The binder covers a surface of hydroxymyristoyl-ACP dehydratase from Bacteroidaceae that takes in an exposed β-strand edge, a hydrophobic patch at the start of a helix, and the loops beside them. It is a 67-residue minibinder that meets this surface mainly with a helix and its own second strand. All structures and effects on binding described here are a prediction model's estimates, and none has been measured.

Target sequence: MLLENFYKIIHIKEREDGKQEIEIELNPGHVLYQGHFPGQPVVPGVCTLQIIKESAEQIASQPLQYVQIASSKFLSAINPLETPLLQLFIRLEKTEEHLFKLQAEGICNGKEFIKLKAVLMASKYQ

Starting binder: MRKIVKATKKRKEYSPEEKVSPILEKLFRDEVLEPKEPKSKYFFYIRSIRRDKSGKIIVDYTEYELE

This is the structural model for those sequences.
Amino acid sequence: MLLENFYKIIHIKEREDGKQEIEIELNPGHVLYQGHFPGQPVVPGVCTLQIIKESAEQIASQPLQYVQIASSKFLSAINPLETPLLQLFIRLEKTEEHLFKLQAEGICNGKEFIKLKAVLMASKYQ
Amino acid sequence: MRKIVKATKKRKEYSPEEKVSPILEKLFRDEVLEPKEPKSKYFFYIRSIRRDKSGKIIVDYTEYELE
């Protein structure tokens, strides 16, 4: 379930190495931060997984869902008040008719905040 | 504003047969929802999600207790 008004995609472009680069702007005023955490807003790690999935859906032009997570490491906390801008680097490779291999990295303020290896599936096969 | 009084590293394990999407939905609720117990509030921050060699899903997280 996507939280309303949590972020927006600024743009997507393909890099020379074949990865897609996605620029994300967070909404630092989102009500979620009142509870996560009091006095120190932090983007929840699972919200970054949701952002990556929705970015992959834009790249693939179809609804997707996670069906396997090989690894997801949340390497640094993001305070959206300090910097609301995230850069994602996504490689999305179709491995079967309805399956996609996902590799993603996220950078915020020059610092890596996530590394993800997962498998996504086209939602129409669920 | 309430202060964090305790932080504890914890782990959850899920069997290989469990589906990933319901696990992620539950982890989202656990990380962003306040505990319902009246004496304390717990917040969660997920540090990693991975599969081990047996195919189990391993979630490492930190539990914060509020004043």

Every substitution is made in the binder, on the best design so far, and is judged against that design.

## Round 1: Phe43

What happens with Phe43→Asp in the binder's second strand?

Result: A predicted loss. The phenyl ring rests against the target's Gly35, Phe37 and Pro38, whereas the aspartate variant cannot be placed reliably. A short, charged side chain is probably a poor cover for this nonpolar loop. Phe43 stays.

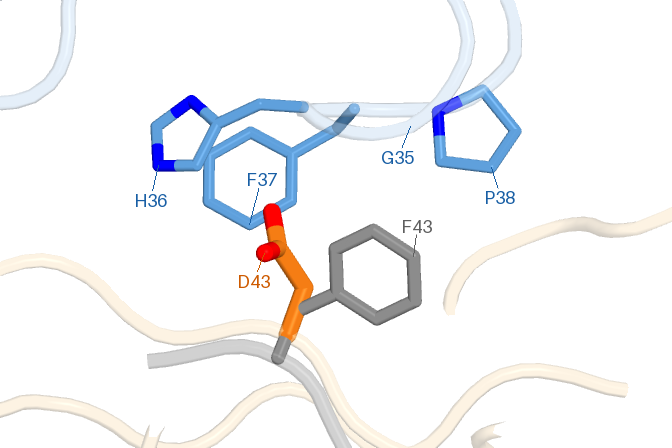
Phe43→Asp, overlaid on the earlier pose near target Gly35, His36, Phe37 and Pro38, with the old side chain gray, the new one orange and target residues blue. Dashes in these pictures mark polar contacts in a single prediction; some don't hold up in repeat predictions, and the text doesn't count them.

## Round 2: Ser21

How does Ser21→Val, in the binder's helix, fare?

Result: The prediction is a loss. Serine hydrogen-bonds to target Gln65 and the backbone of target Tyr66. Valine has no hydroxyl to do the same, which may be why the model finds no dependable pose. Serine is kept.

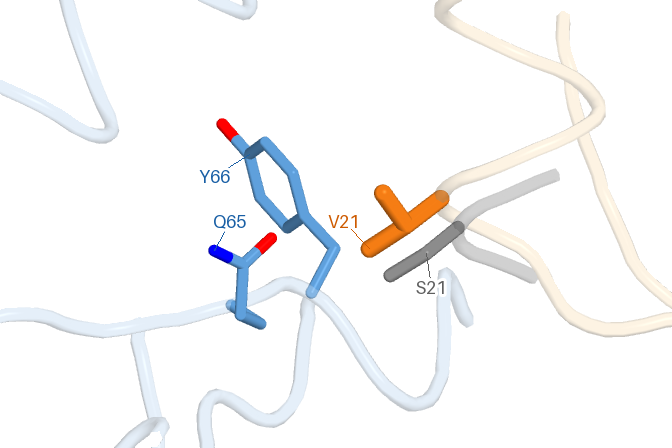
Ser21→Val beside target Gln65 and Tyr66.

## Round 3: Ile46 and Ile49

What do Ile46→Val and Ile49→Leu do together in the second strand?

Result: They bring a predicted loss. Binder Ile46 touches target Phe74, while Ile49 lies against target Ile69 and Phe74 and pairs its backbone with target Ser72. The variant's placement is uncertain. Valine is shorter and leucine branches differently, so either could spoil the fit. Both isoleucines remain.

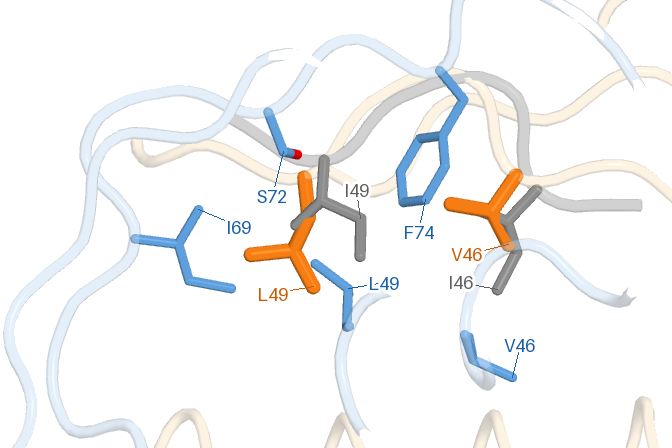
Ile46→Val and Ile49→Leu with target Val46, Leu49, Ile69, Ser72 and Phe74.

## Round 4: Phe28

What follows from Phe28→Glu in the helix?

Result: A loss is predicted. Phenylalanine sits on the hydrophobic patch formed by target Leu3, Val46 and Cys47, and with glutamate no convincing complex emerges. Burying a carboxylate there would presumably cost it water without supplying a partner. The substitution is dropped.

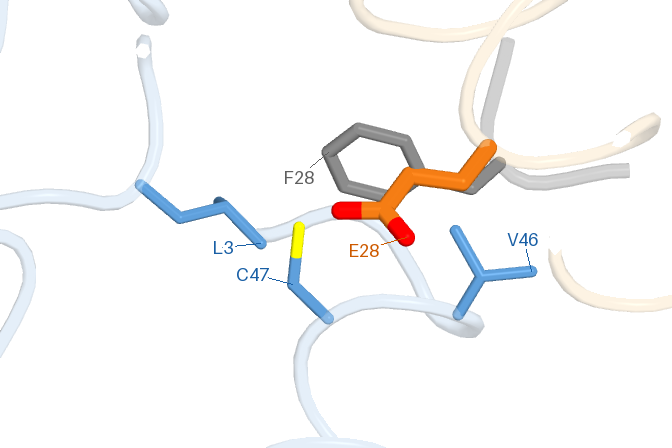
Phe28→Glu near target Leu3, Val46 and Cys47.

## Round 5: Phe28

What about Phe28→Arg?

Result: This is also a predicted loss. The ring's packing on target Leu3, Val46 and Cys47 again gives way to an unresolved pose. Since both charges fare poorly, the patch likely favors a nonpolar side chain, and Phe28 stays.

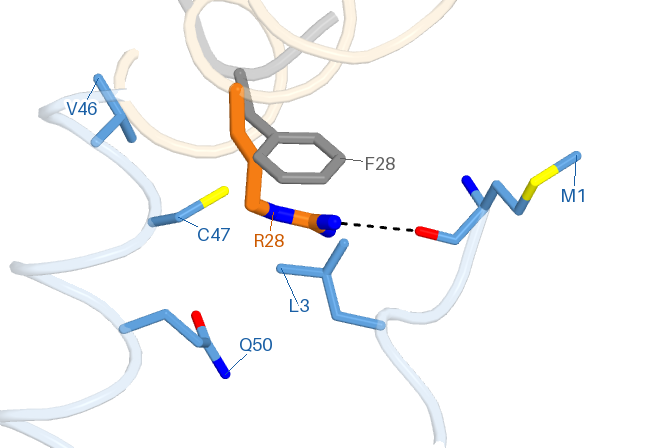
Phe28→Arg among target Met1, Leu3, Val46, Cys47 and Gln50.

## Round 6: Arg50

How does Arg50→Asp affect the second strand's fit?

Result: Predicted binding is about unchanged. Both residues lie against target Ser71, and aspartate adds a salt bridge to target Lys73. Charge pairs on a surface often earn little because water competes for both partners, which could apply here. Arg50 is retained.

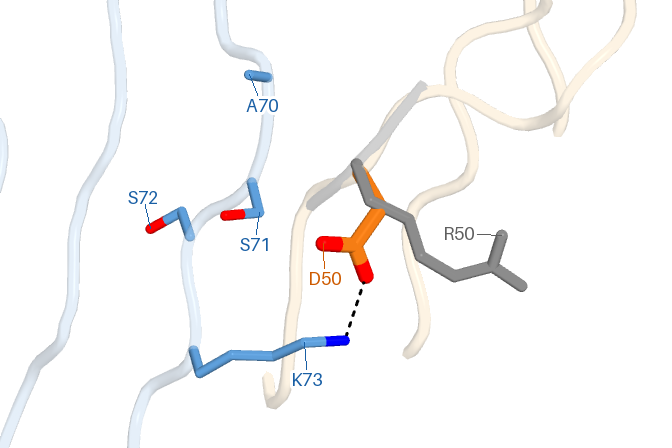
Arg50→Asp beside target Ala70, Ser71, Ser72 and Lys73.

## Round 7: Glu31 and Val32

What comes of combining Glu31→Asn and Val32→Met in the helix?

Result: The pair gives a predicted loss. Binder Glu31 hydrogen-bonds to the backbone of target Gly45 and Val46, touches target Pro44 and Val46, and bonds through its own backbone to target His36. Binder Val32 meets target Leu32 and Pro44. The variant has no trustworthy pose.

Exposed backbone NH groups at the start of a helix suit a carboxylate, so the shorter, neutral asparagine may serve less well. Methionine could also crowd its site, and the two effects cannot be separated. Neither is kept.

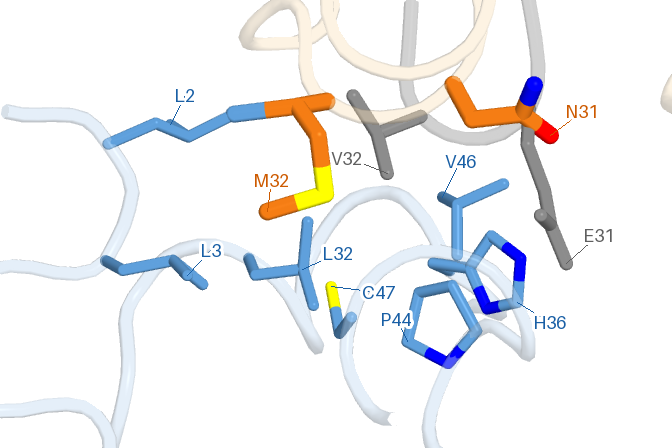
Glu31→Asn and Val32→Met with target Leu2, Leu3, Leu32, His36, Pro44, Val46 and Cys47.

## Round 8: Ser21

How does the helix respond to Ser21→Lys?

Result: The model predicts a loss. Serine's hydrogen bonds to target Gln65 and Tyr66 have no clear replacement, as the variant's position is uncertain. Taken with valine, this suggests that the site suits a side chain both small and polar. Ser21 stays.

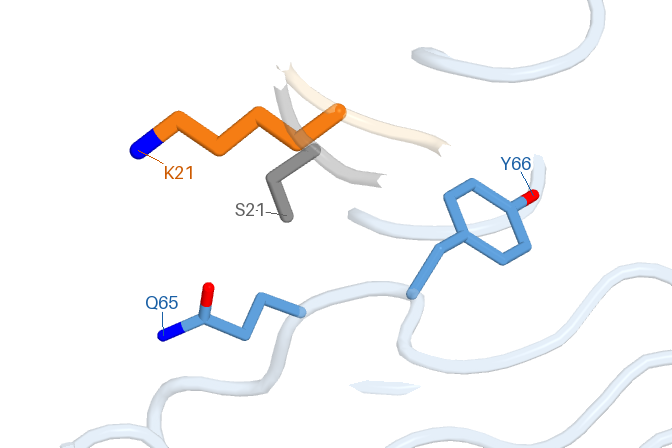
Ser21→Lys, overlaid on the earlier pose, near target Gln65 and Tyr66.

## Round 9: Met1

What does Met1→Gln do at the tip of the binder?

Result: There is essentially no predicted change. Methionine rests on target Gly39, while glutamine only grazes target Pro38 and Gly39. This terminal contact seems to contribute little, and the starting binder remains the best design so far.

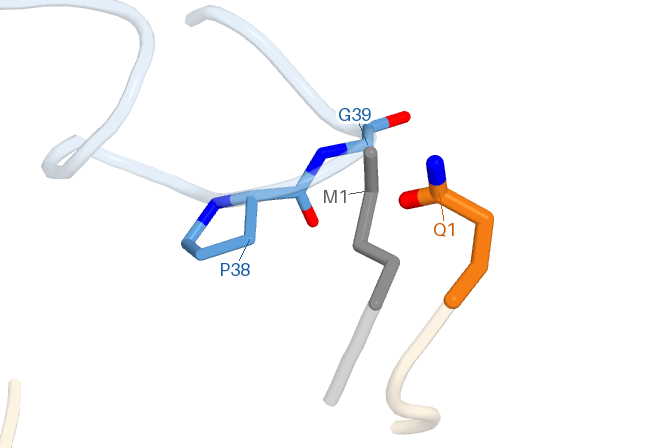
Met1→Gln near target Pro38 and Gly39.

## Round 10: Tyr45 and Arg50

What happens when Tyr45→Glu joins Arg50→Asn in the second strand?

Result: A large predicted gain. The binder shifts on the target. Tyr45 lies against target Val42, whereas Glu45 lies against target Phe74. Position 50 trades packing on target Ser71 for a hydrogen bond from asparagine to target Gln68.

The strand pairing changes too. Binder Arg47 switches its backbone partner from target Phe74 to Ser72, the backbone of binder Ile46 also bonds to Ser72, and binder Ile49 pairs with target Ile69. Packing is lost between binder Val20 and target Ile69, and between binder Ile46 and target Phe74.

The new alignment plausibly suits the target's strand edge better, though neither substitution can be credited alone. Both are carried forward.

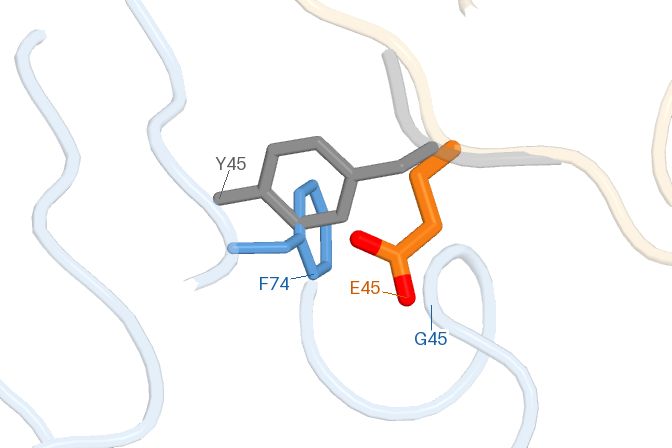
Tyr45→Glu near target Gly45 and Phe74, with the old binder overlaid on the new pose.

## Round 11: Pro38

What is the effect of Pro38→Tyr in a binder loop?

Result: A large loss is predicted. Neither residue touches the target consistently, and binder Phe28 even gains contact with target Leu2, so the contacts do not explain it. Proline restricts the backbone and may help shape the loop. It is kept.

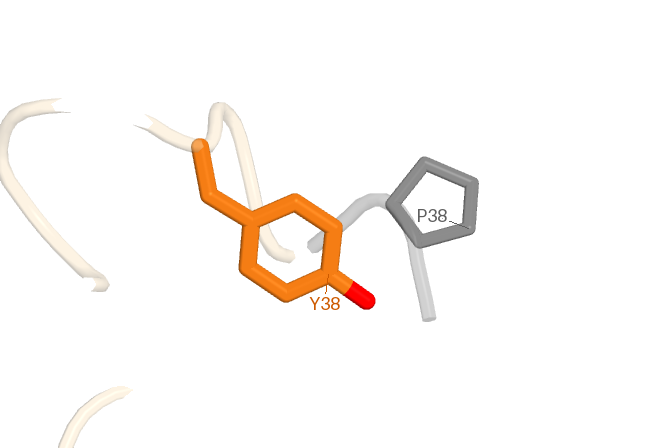
Pro38→Tyr, with the old binder overlaid on the new pose and no target residue close enough to draw.

## Round 12: Leu24

How does Leu24→Asp fare in the helix?

Result: It produces a large predicted loss. Leucine nestles against target Tyr66 and Ile69, and the aspartate variant finds no settled placement. Aspartate offers little nonpolar surface and is a poor helix former, and either could matter. Leu24 stays.

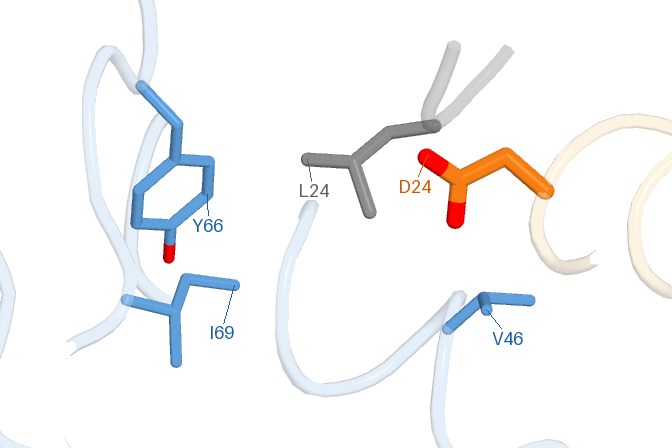
Leu24→Asp, overlaid on the earlier pose, near target Val46, Tyr66 and Ile69.

## Round 13: Ile49

What does Ile49→Lys do to the second strand?

Result: The predicted loss is large. Binder Ile49 meets target Ile69 through both backbone hydrogen bonding and side-chain packing, while lysine leaves the pose undetermined. A flexible, charged residue probably replaces neither isoleucine's compact hydrophobic shape nor its preference for strands. Isoleucine is retained.

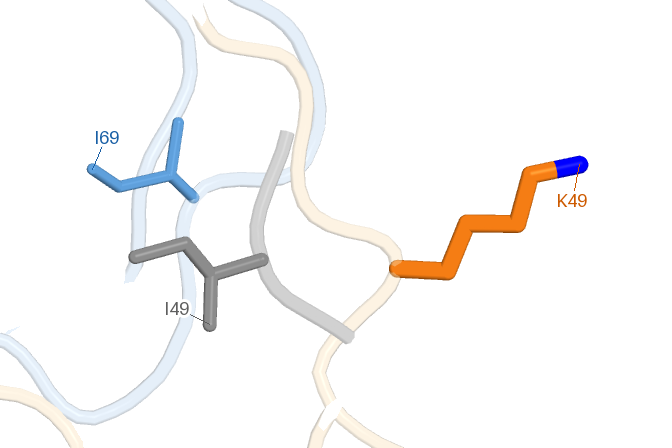
Ile49→Lys, overlaid on the earlier pose, beside target Ile69.

## Round 14: Phe43 and Glu45

What follows from Phe43→Trp together with Glu45→Tyr?

Result: Together they give a large predicted loss. Tryptophan keeps phenylalanine's contact with target Phe37 and adds target Pro38. Tyr45 leaves target Phe74 for Val42, and the pose shifts.

Packing seen in the starting design returns: binder Val20 on target Ile69, Glu31 on target Pro44, and Ile46 on target Phe74. However, the backbone bonds gained in round 10 disappear. That pairing may be worth more than the recovered packing, although either substitution could be responsible. Both are discarded.

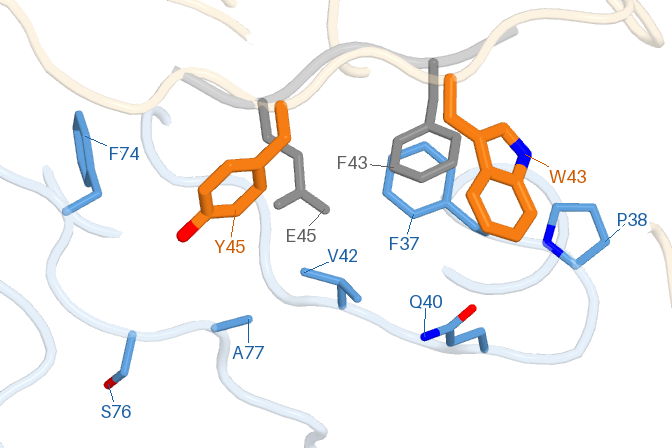
Phe43→Trp and Glu45→Tyr with target Phe37, Pro38, Gln40, Val42, Phe74, Ser76 and Ala77, the old binder overlaid on the new pose.

## Round 15: Glu45

How does Glu45→His fare on its own?

Result: The outcome is a large predicted loss. Histidine keeps glutamate's contact with target Phe74, hydrogen-bonds to target Ser72, and touches Ser72 and target Ile114. Elsewhere, binder Phe28 gains target Leu2 and binder Leu66 loses target Phe37. These contacts offer no clear explanation, but a rigid ring may fit less well than a flexible acid. Glu45 stays.

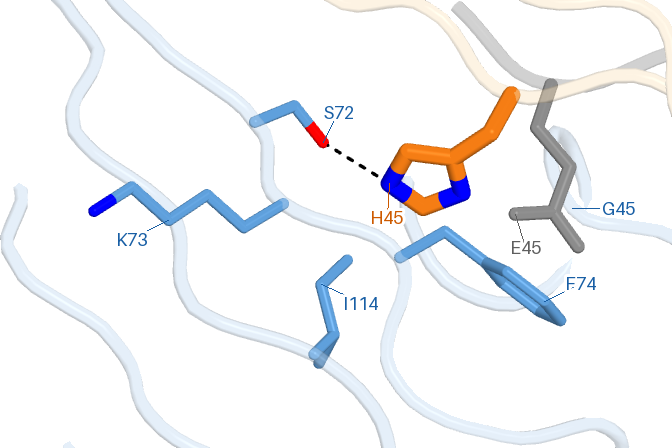
Glu45→His among target Gly45, Ser72, Lys73, Phe74 and Ile114.

## Round 16: Ile49

What happens with Ile49→Tyr?

Result: Here the model predicts a large loss. Tyrosine preserves the backbone pairing and packing with target Ile69 and also reaches target Val67, so no missing contact accounts for it. Considered alongside lysine, the result suggests that isoleucine's compact, branched shape matters. Tyrosine is not adopted.

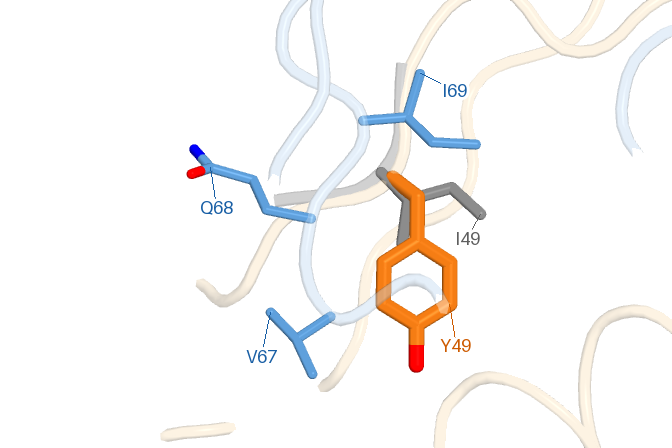
Ile49→Tyr beside target Val67, Gln68 and Ile69.

## Round 17: Arg2 and Ile49

What do Arg2→Lys and Ile49→Lys do in combination?

Result: A large predicted loss. Binder Arg2, in the opening loop, hydrogen-bonds to and rests on target Gln40, while binder Ile49 pairs with target Ile69. The variant cannot be positioned with confidence. Ile49→Lys alone does similar damage in round 13, so little can be learned about Arg2→Lys. Neither is carried forward.

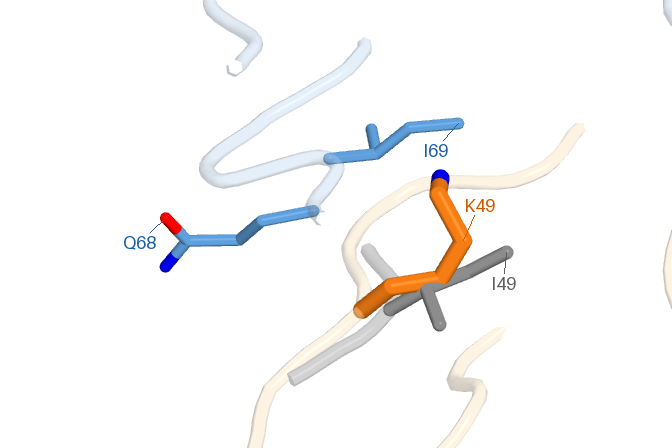
Ile49→Lys, overlaid on the earlier pose, near target Gln68 and Ile69.

## Round 18: Tyr42

What is the effect of Tyr42→Lys in the second strand?

Result: A predicted gain. Tyrosine and lysine each only brush target Phe37. Binder Phe28 picks up target Leu2, but it also does so in rounds 11 and 15, so the contacts leave the gain unexplained. Lysine may simply suit a position at the rim of the interface. It joins the best design so far.

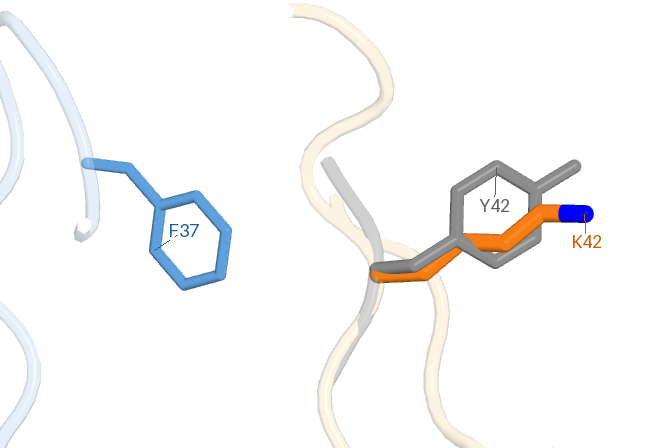
Tyr42→Lys near target Phe37.

## Round 19: Glu45

What comes of Glu45→Phe?

Result: It leads to a large predicted loss. Phenylalanine touches target Phe74, as glutamate does, and adds target Ala77, but the pose shifts. Binder Val20 gains target Gln68 and Ile69, and binder Leu24 gains target Ile69. Meanwhile binder Arg2 loses its backbone bond and packing with target Gln40, and binder Ser21 leaves target Gln65.

Every ring tried in place of Glu45 accompanies a predicted loss, which suggests that its flexibility or charge suits this arrangement. Glutamate stays.

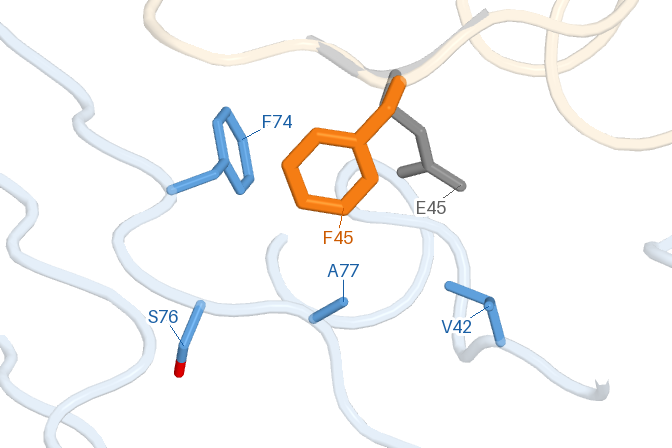
Glu45→Phe with target Val42, Phe74, Ser76 and Ala77, the old binder overlaid on the new pose.

## The resulting design

The best design overall is that of round 18, carrying Tyr42→Lys, Tyr45→Glu and Arg50→Asn. It shows a large predicted gain over the start, and its interface is modelled with confidence.

Final binder: MRKIVKATKKRKEYSPEEKVSPILEKLFRDEVLEPKEPKSKKFFEIRSINRDKSGKIIVDYTEYELE

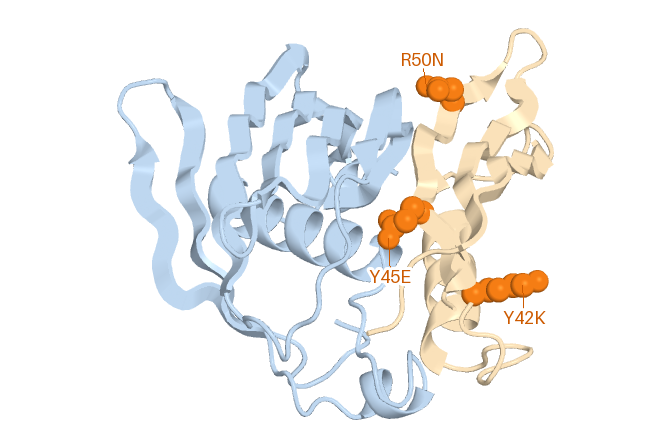
The whole final complex, with the target pale blue, the binder pale orange and the side chains that differ from the start as orange spheres.

## What this target wants

On the binder's helix, the predictions favor hydrophobic side chains: Phe28 on target Leu2, Leu3, Val46 and Cys47, and Leu24 on target Tyr66. Small, polar Ser21 suits the spot beside target Gln65. Glu31 bonds to target His36 and Val32 covers target Leu32 and Pro44, though these two are tested only as a pair.

Along the strand, the predictions favor backbone bonds from binder Ile46 and Arg47 to target Ser72, and from compact, branched Ile49 to target Ile69. The favored side chains are aromatic Phe43 against target Phe37 and Phe74, flexible, acidic Glu45 beside target Phe74, and polar Asn50 bonding to target Gln68, whose separate contribution is unknown. Away from the main contacts, the binder does better with proline at 38 and lysine at 42 than with tyrosine at either.

The predictions disfavor charge at binder positions 24, 28, 43 and 49, larger side chains at 21, and rings at 45 and 49. They also caution against trusting an added contact, since several variants gain one and are still expected to bind less well.